# A minibinder on the surface of glutathione S-transferase

The surface we are looking at belongs to a bacterial glutathione S-transferase. Several helices and their neighboring loops meet there, presenting a mixture of aromatic rings, methionines and charged side chains. A helical minibinder of 93 residues was modelled across it.

Here is the target: MKLYSLPLSPYAARVRGAIYAKKLPVEIAAPPSDWRTSTTYRALNPLVRIPVLVLDNGTSIPESGVIVDYLEETHPNPPLLPETAEERAQVRVIVSVADHYVMQEIMPLFFLLDTQDRDDSEIETSFAKLAKGLGHLDRLIDANSYATGGRLTAADIWLTPVRFTLDGLMGFSGRTTLLDDYKAVAGYAKVAQRDPALGRVWQEMTDGLAAMMKSRKA

And here is the starting binder: SDEEDEDDNDEAAGLVIGQFAPLVDERFRRFLIPFLLAMLRGRSADDLAAILRSFGRFTPDNKRVLNAILDMFYGGDPSGPDYRQLRRVVAEQ

Backbone model:
């Protein structure tokens, strides 16, 4: 199997987290440099998206959540979901909140902050929505530990890229106190960096920044 | 996800600034954003030099941050004329 991935992409980072947690022999490759316009790449990946998993039979699976579910179904050990339905629901609630209430509020803010027709009222409304999502996430996750249940789950797979991306938002916006009221969310950065699988993802996202800066010179 | 540009220059600029957060005040941050975006968009050394000159005087901490950013961007060829030009402009401000 082969995963087309960009190190800094928070969506590709989810799939790499699952691969490393399961110790799967998946080749992780950069897409071709012209991947957005490549006819050859479009034949492999009609959605022209990152990440995409290519199976040994040539089948392509796009969408990070779909890929993680596929890997969980085909390689169930170690599991990313706990044994009971109630515990699995708790993990899935954290995944849903991290994705829909936090990550989906972060990405529009980069656009709103960069546009030359900045609307300060829209920016403040968006930060207020993000703050509500951060409050929900902070109440749902355990402090100074894996997100829930004392071990790595899909909740940590989703949470690690979200937490990394929040650093980028704080730097770009200048809102350096954004996480002061969300201590479990703020402290999660150290938790992620200490885990062998999540810490590898975090380091690859960090190294991807340096590589991106260097590649822009060429 | 594709609409959000997966090589998003804004996120990268924010992460670069975040590495130096204790050394970056609000005025310098507001300068750093357009400078980093110009670098990530492949603007010329002359354009980058003009942006550097527009700030006025750099504090010692400003110079330390700018030199680290230049090392990150040009680290593959620190002897190059563009790197030397930009290092000189930082030193002179």

Every structure and every effect on binding came from computation, with nothing measured. Each trial put one mutation into the running best, which at first was the starting binder.

## Three binder helices facing the target

We begin at the binder's N-terminus with D2N, which lowered predicted affinity. The aspartate had only grazed target I50, and the asparagine found no lasting partner. Binder A12 also lost its contact with target M212, among other shifts, but the contacts offered no clear explanation.

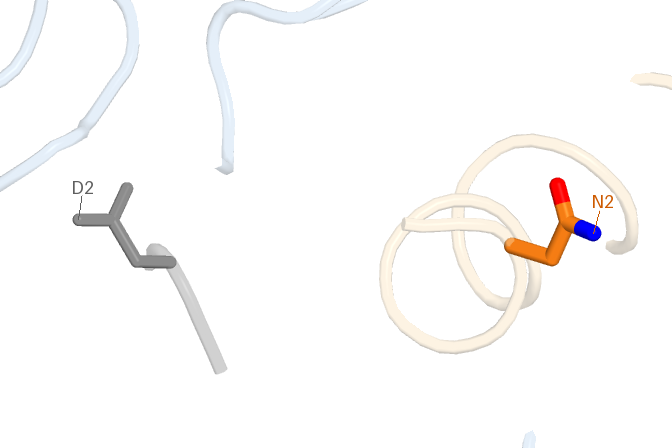
D2N, with the old binder laid onto the new pose, the old side chain gray and the new one orange; target residues, blue in the close-ups, are too distant to appear here. In every panel, a dashed line is a polar contact in that particular model; some don't hold up in repeat predictions, and the text doesn't count them.

In helix 2, I33Y was computed to be strongly unfavorable. The isoleucine had rested against target F172, whereas the tyrosine variant could not be placed reliably. A larger ring with a polar tip may not have fitted there.

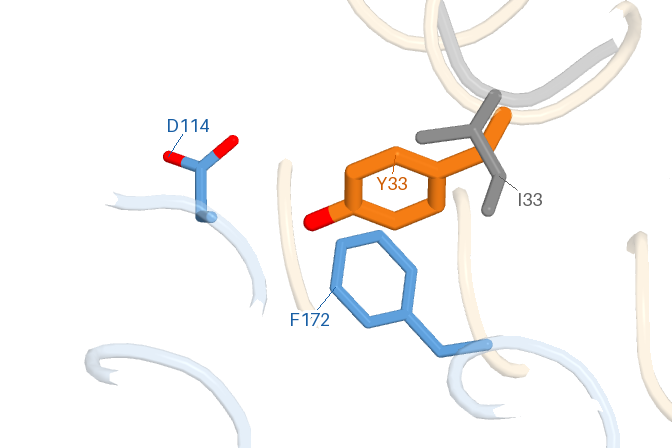
I33Y, laid onto the earlier design's pose, with target D114 and F172.

With E11W, in helix 1, the modelled interaction got much weaker. The glutamate had leaned on target F110 and hydrogen-bonded to target T165. Tryptophan left no dependable binding arrangement, perhaps because its rigid double ring needed too much room.

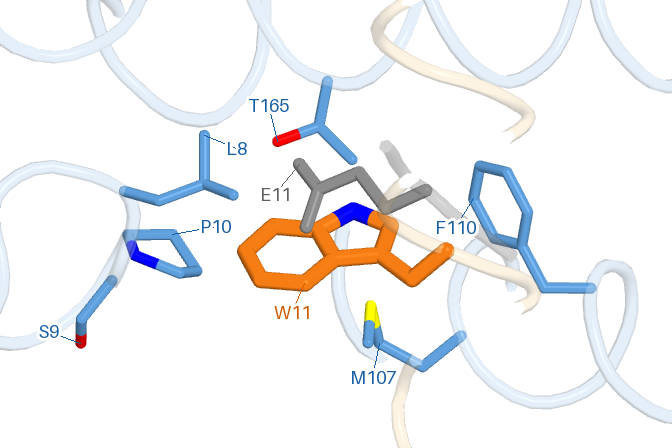
E11W with target L8, S9, P10, M107, F110 and T165.

Over in helix 4, F73H sharply decreased predicted affinity. The phenylalanine had lain against target M213, R216 and K217. The smaller, more polar histidine may have covered them poorly, though the complex became too uncertain to tell.

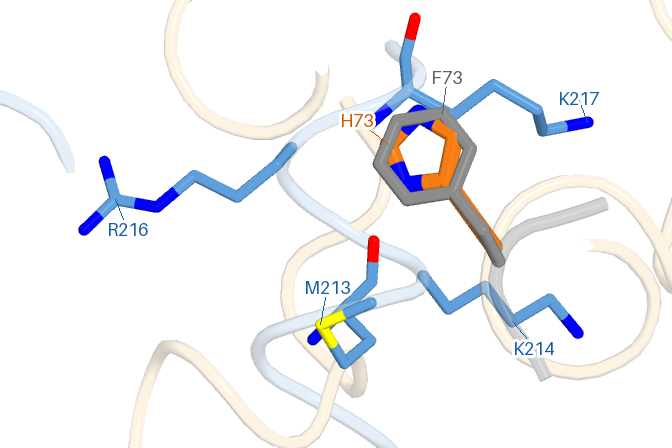
F73H, laid onto the earlier design's pose, with target M213, K214, R216 and K217.

## Along the face of helix 1

E11L increased predicted affinity, and this variant became the running best. Leucine gave up the glutamate's hydrogen bond to target T165 and its contact with F110, settling against target L8 and T165 instead. Recall the tryptophan at this position: together, the trials suggested a preference for a nonpolar side chain of moderate size, which would avoid both crowding and the cost of burying a charge.

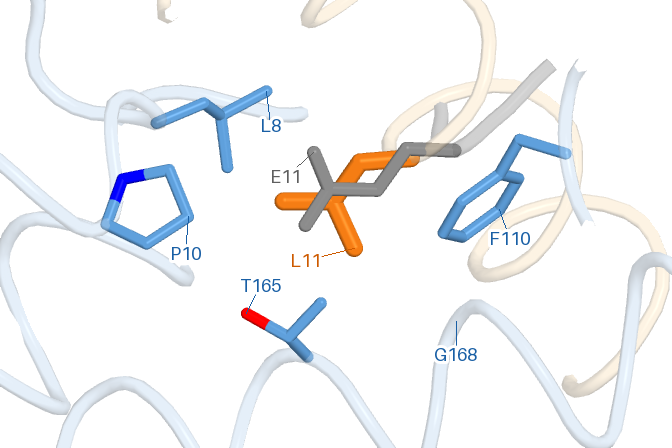
E11L with target L8, P10, F110, T165 and G168.

One turn along, G14H made the modelled interaction far weaker. The glycine had sat just within reach of target D167, G168, G171 and F172, and with histidine no convincing complex emerged. Glycines let helices approach closely, so an added ring probably obstructed that approach.

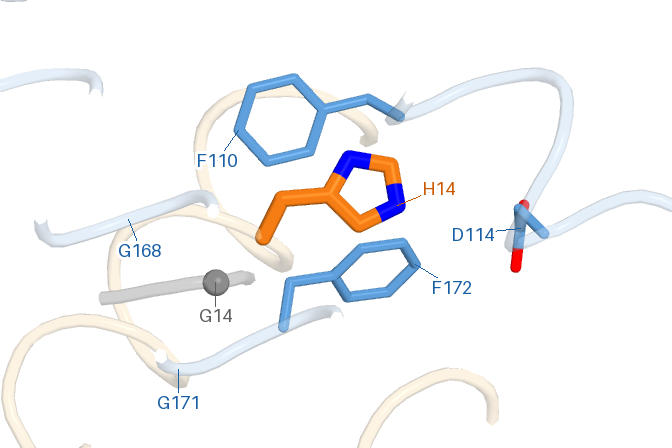
G14H with target F110, D114, G168, G171 and F172.

The mutation D7F was computed to be favorable and was carried forward. Where the aspartate had made no persistent contact, phenylalanine reached target P10, M103, M107 and F110. All of these are nonpolar, so the likely benefit was covering an oily patch and sheltering it from water.

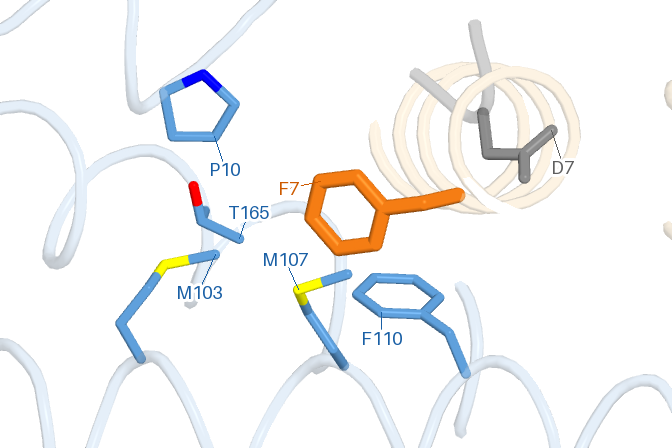
D7F with target P10, M103, M107, F110 and T165.

Predicted affinity was much lower with G14P. In place of the glycine's close approach to target G168 and G171, there was no trustworthy placement. Proline adds bulk and also lacks the backbone hydrogen that a helix uses for bonding. Like histidine, it may simply have been too large.

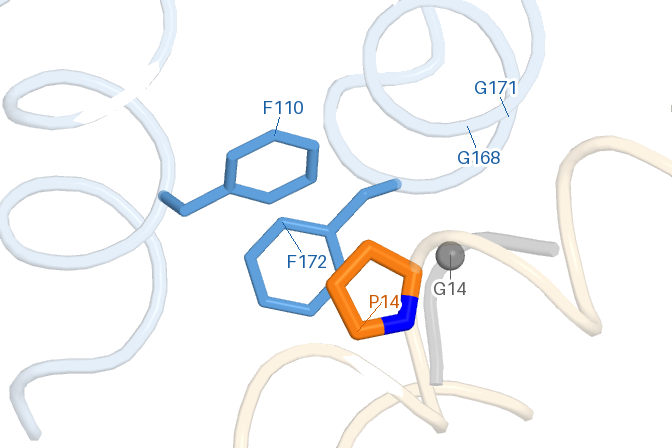
G14P with target F110, G168, G171 and F172.

Next door, A13Q brought a large decrease in predicted affinity. The alanine's methyl group had touched target F172, while glutamine left the binder's position unresolved. A tight, nonpolar contact would plausibly exclude a longer, polar side chain.

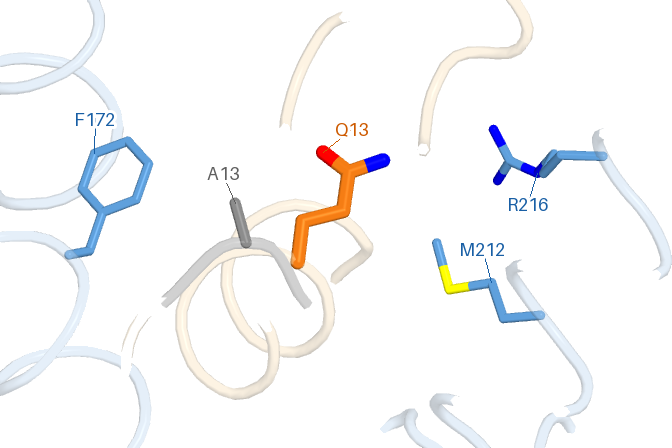
A13Q, laid onto the earlier design's pose, with target F172, M212 and R216.

## A binder loop and the surface around target F110

G42Y, in a loop, left predicted affinity about the same and was not kept. The glycine had brushed target R216; the tyrosine touched target S215 and hydrogen-bonded to it. Meanwhile, binder L11 lost contact with target F110, and binder R41 lost its salt bridge to target D114. Gains and losses may have cancelled.

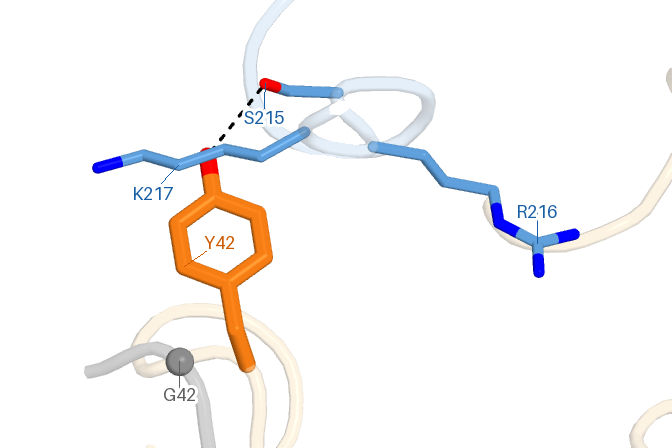
G42Y with target S215, R216 and K217.

With D10R, the modelled interaction got stronger, giving a new running best. The aspartate had touched target F110, D114 and F172, putting two negative charges side by side. Arginine kept those neighbors, added target F111, formed a salt bridge with D114 and hydrogen-bonded to the backbone of F110. Turning repulsion into attraction probably helped, even though binder R41 gave up its own bridge to D114.

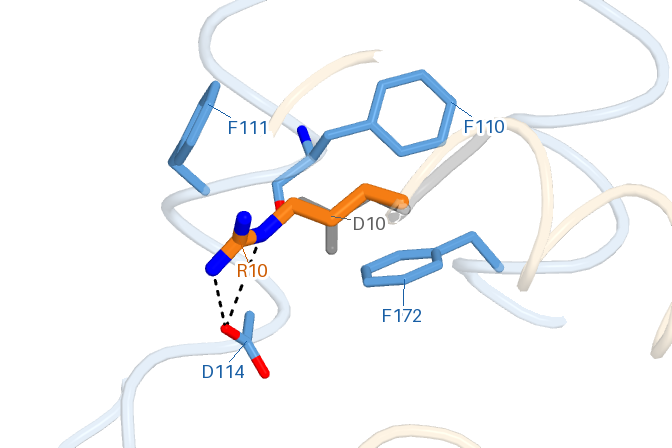
D10R with target F110, F111, D114 and F172.

F7S was computed to be unfavorable, so the phenylalanine stayed. By now its ring had spanned target P10, M103, M107, F110 and F111, whereas serine scarcely reached M107. Like the original aspartate, this short, polar residue presumably left the patch uncovered.

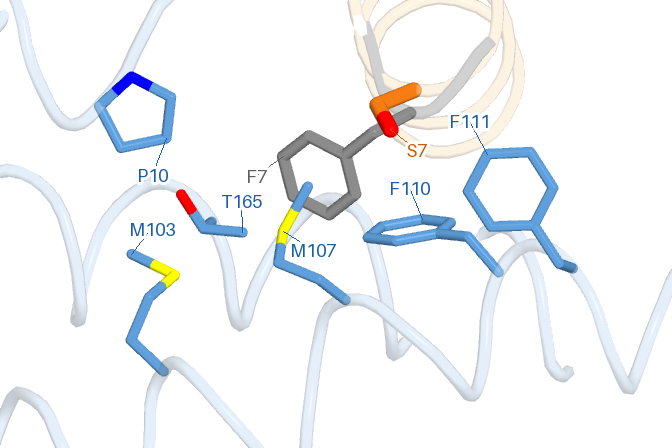
F7S with target P10, M103, M107, F110, F111 and T165.

## The target's C-terminal stretch

Predicted affinity was higher with F73R, which joined the running best. At this stage the phenylalanine had contacted only target M213. Arginine lay along target R216 and hydrogen-bonded to the backbone of K214 and R216. You might expect those positive residues to repel it, but their backbone oxygens can still accept hydrogen bonds. Arginine's reach may explain why it fared differently from histidine, although that trial used an earlier binder.

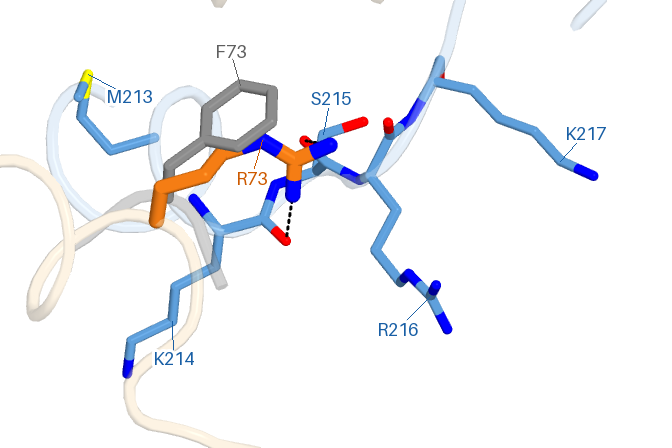
F73R with target M213, K214, S215, R216 and K217.

For V16D, predicted affinity decreased steeply. The valine had nestled against target M213, and the aspartate variant had no well-defined bound position. Pressing a charged group against methionine would strip away water with little in return, which was a likely cause.

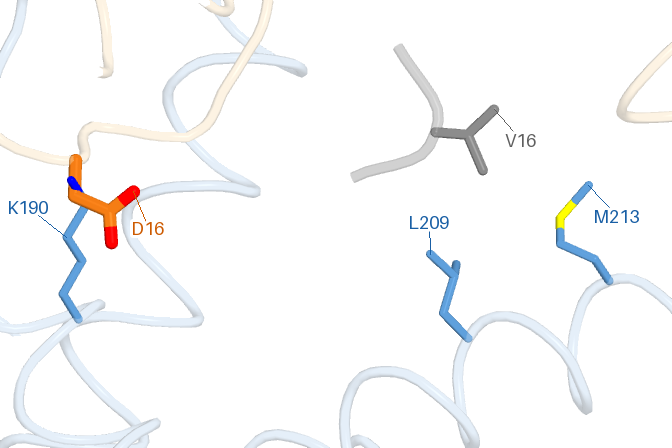
V16D, laid onto the earlier design's pose, with target K190, L209 and M213.

The loop mutation G80D was computed to be roughly neutral, and the running best stood. The glycine had had no regular partner, while aspartate formed a salt bridge with target K217. Such bridges often add little when water competes for both charges, as may have happened here.

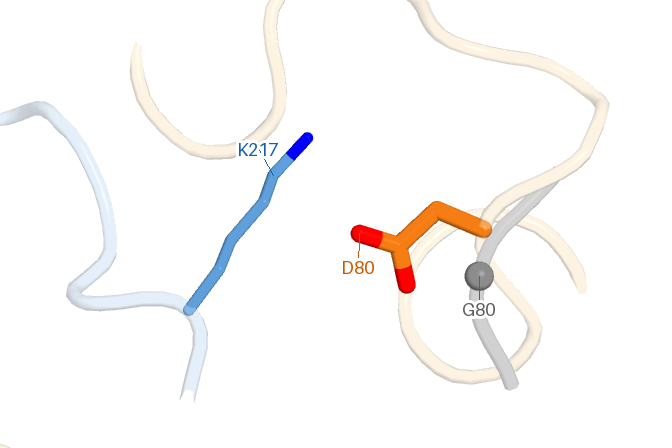
G80D with target K217.

## The N-terminal end of helix 1

With F7Y, the modelled interaction was about as strong as before, and phenylalanine was retained. Tyrosine preserved the contacts with target M107, F110 and F111 but dropped P10 and M103. Set beside aspartate and serine, this suggested that an aromatic ring mattered and that its hydroxyl brought no net benefit.

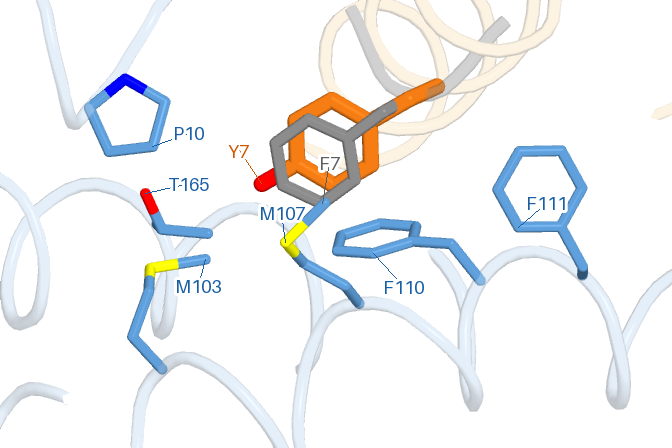
F7Y with target P10, M103, M107, F110, F111 and T165.

E3D left predicted affinity essentially unchanged and was not adopted. Both glutamate and aspartate merely skimmed target F111, so shortening the side chain while keeping its charge probably disturbed little.

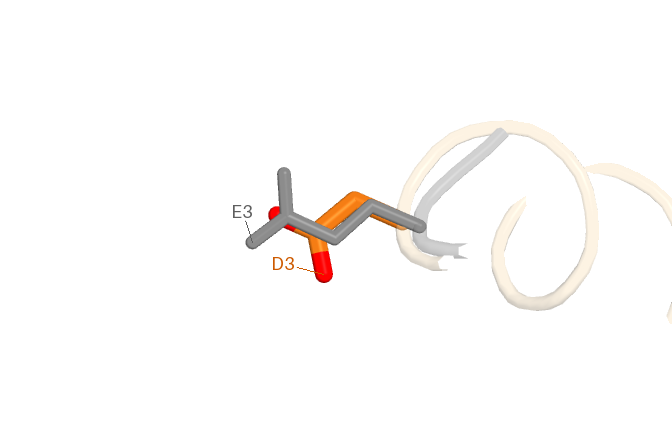
E3D, with no target residue near enough to be drawn.

## The whole interface

The best design overall carried D7F, D10R, E11L and F73R, and its predicted affinity was far higher than that of the starting binder. Its interface was modelled with confidence.

Here is its sequence: SDEEDEFDNRLAAGLVIGQFAPLVDERFRRFLIPFLLAMLRGRSADDLAAILRSFGRFTPDNKRVLNAILDMRYGGDPSGPDYRQLRRVVAEQ

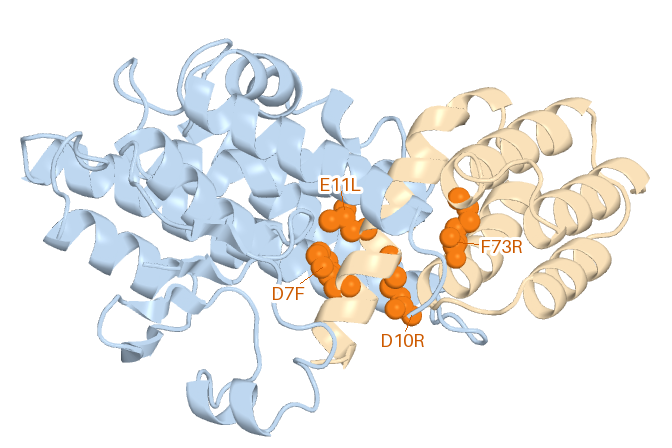
The whole final complex, with the target pale blue, the binder pale orange and the side chains that differ from the start as orange spheres.

So what does this target want from a binder? The predictions favored an interface carried mainly by helix 1: an aromatic ring at position 7 over target M107, F110 and F111, an arginine at 10 beside target D114, and a medium-sized nonpolar residue at 11 against target L8 and T165. In helix 4, they favored an arginine at 73 that could reach the target's C-terminal backbone.

They also favored keeping binder G14 and A13 small, and leaving nonpolar V16 and I33 against target M213 and F172, respectively. Binder L15 lay against target F164 and L209, while binder E4 and D5 formed salt bridges with target R49 and R36, but those positions were never varied.

By the same predictions, the things to avoid were added bulk at binder positions 13, 14 and 33, tryptophan at 11, a short polar residue at 7, a negative charge at 16, histidine at 73 and asparagine at 2. Extra polar contacts from the binder's loops made no appreciable difference to predicted affinity.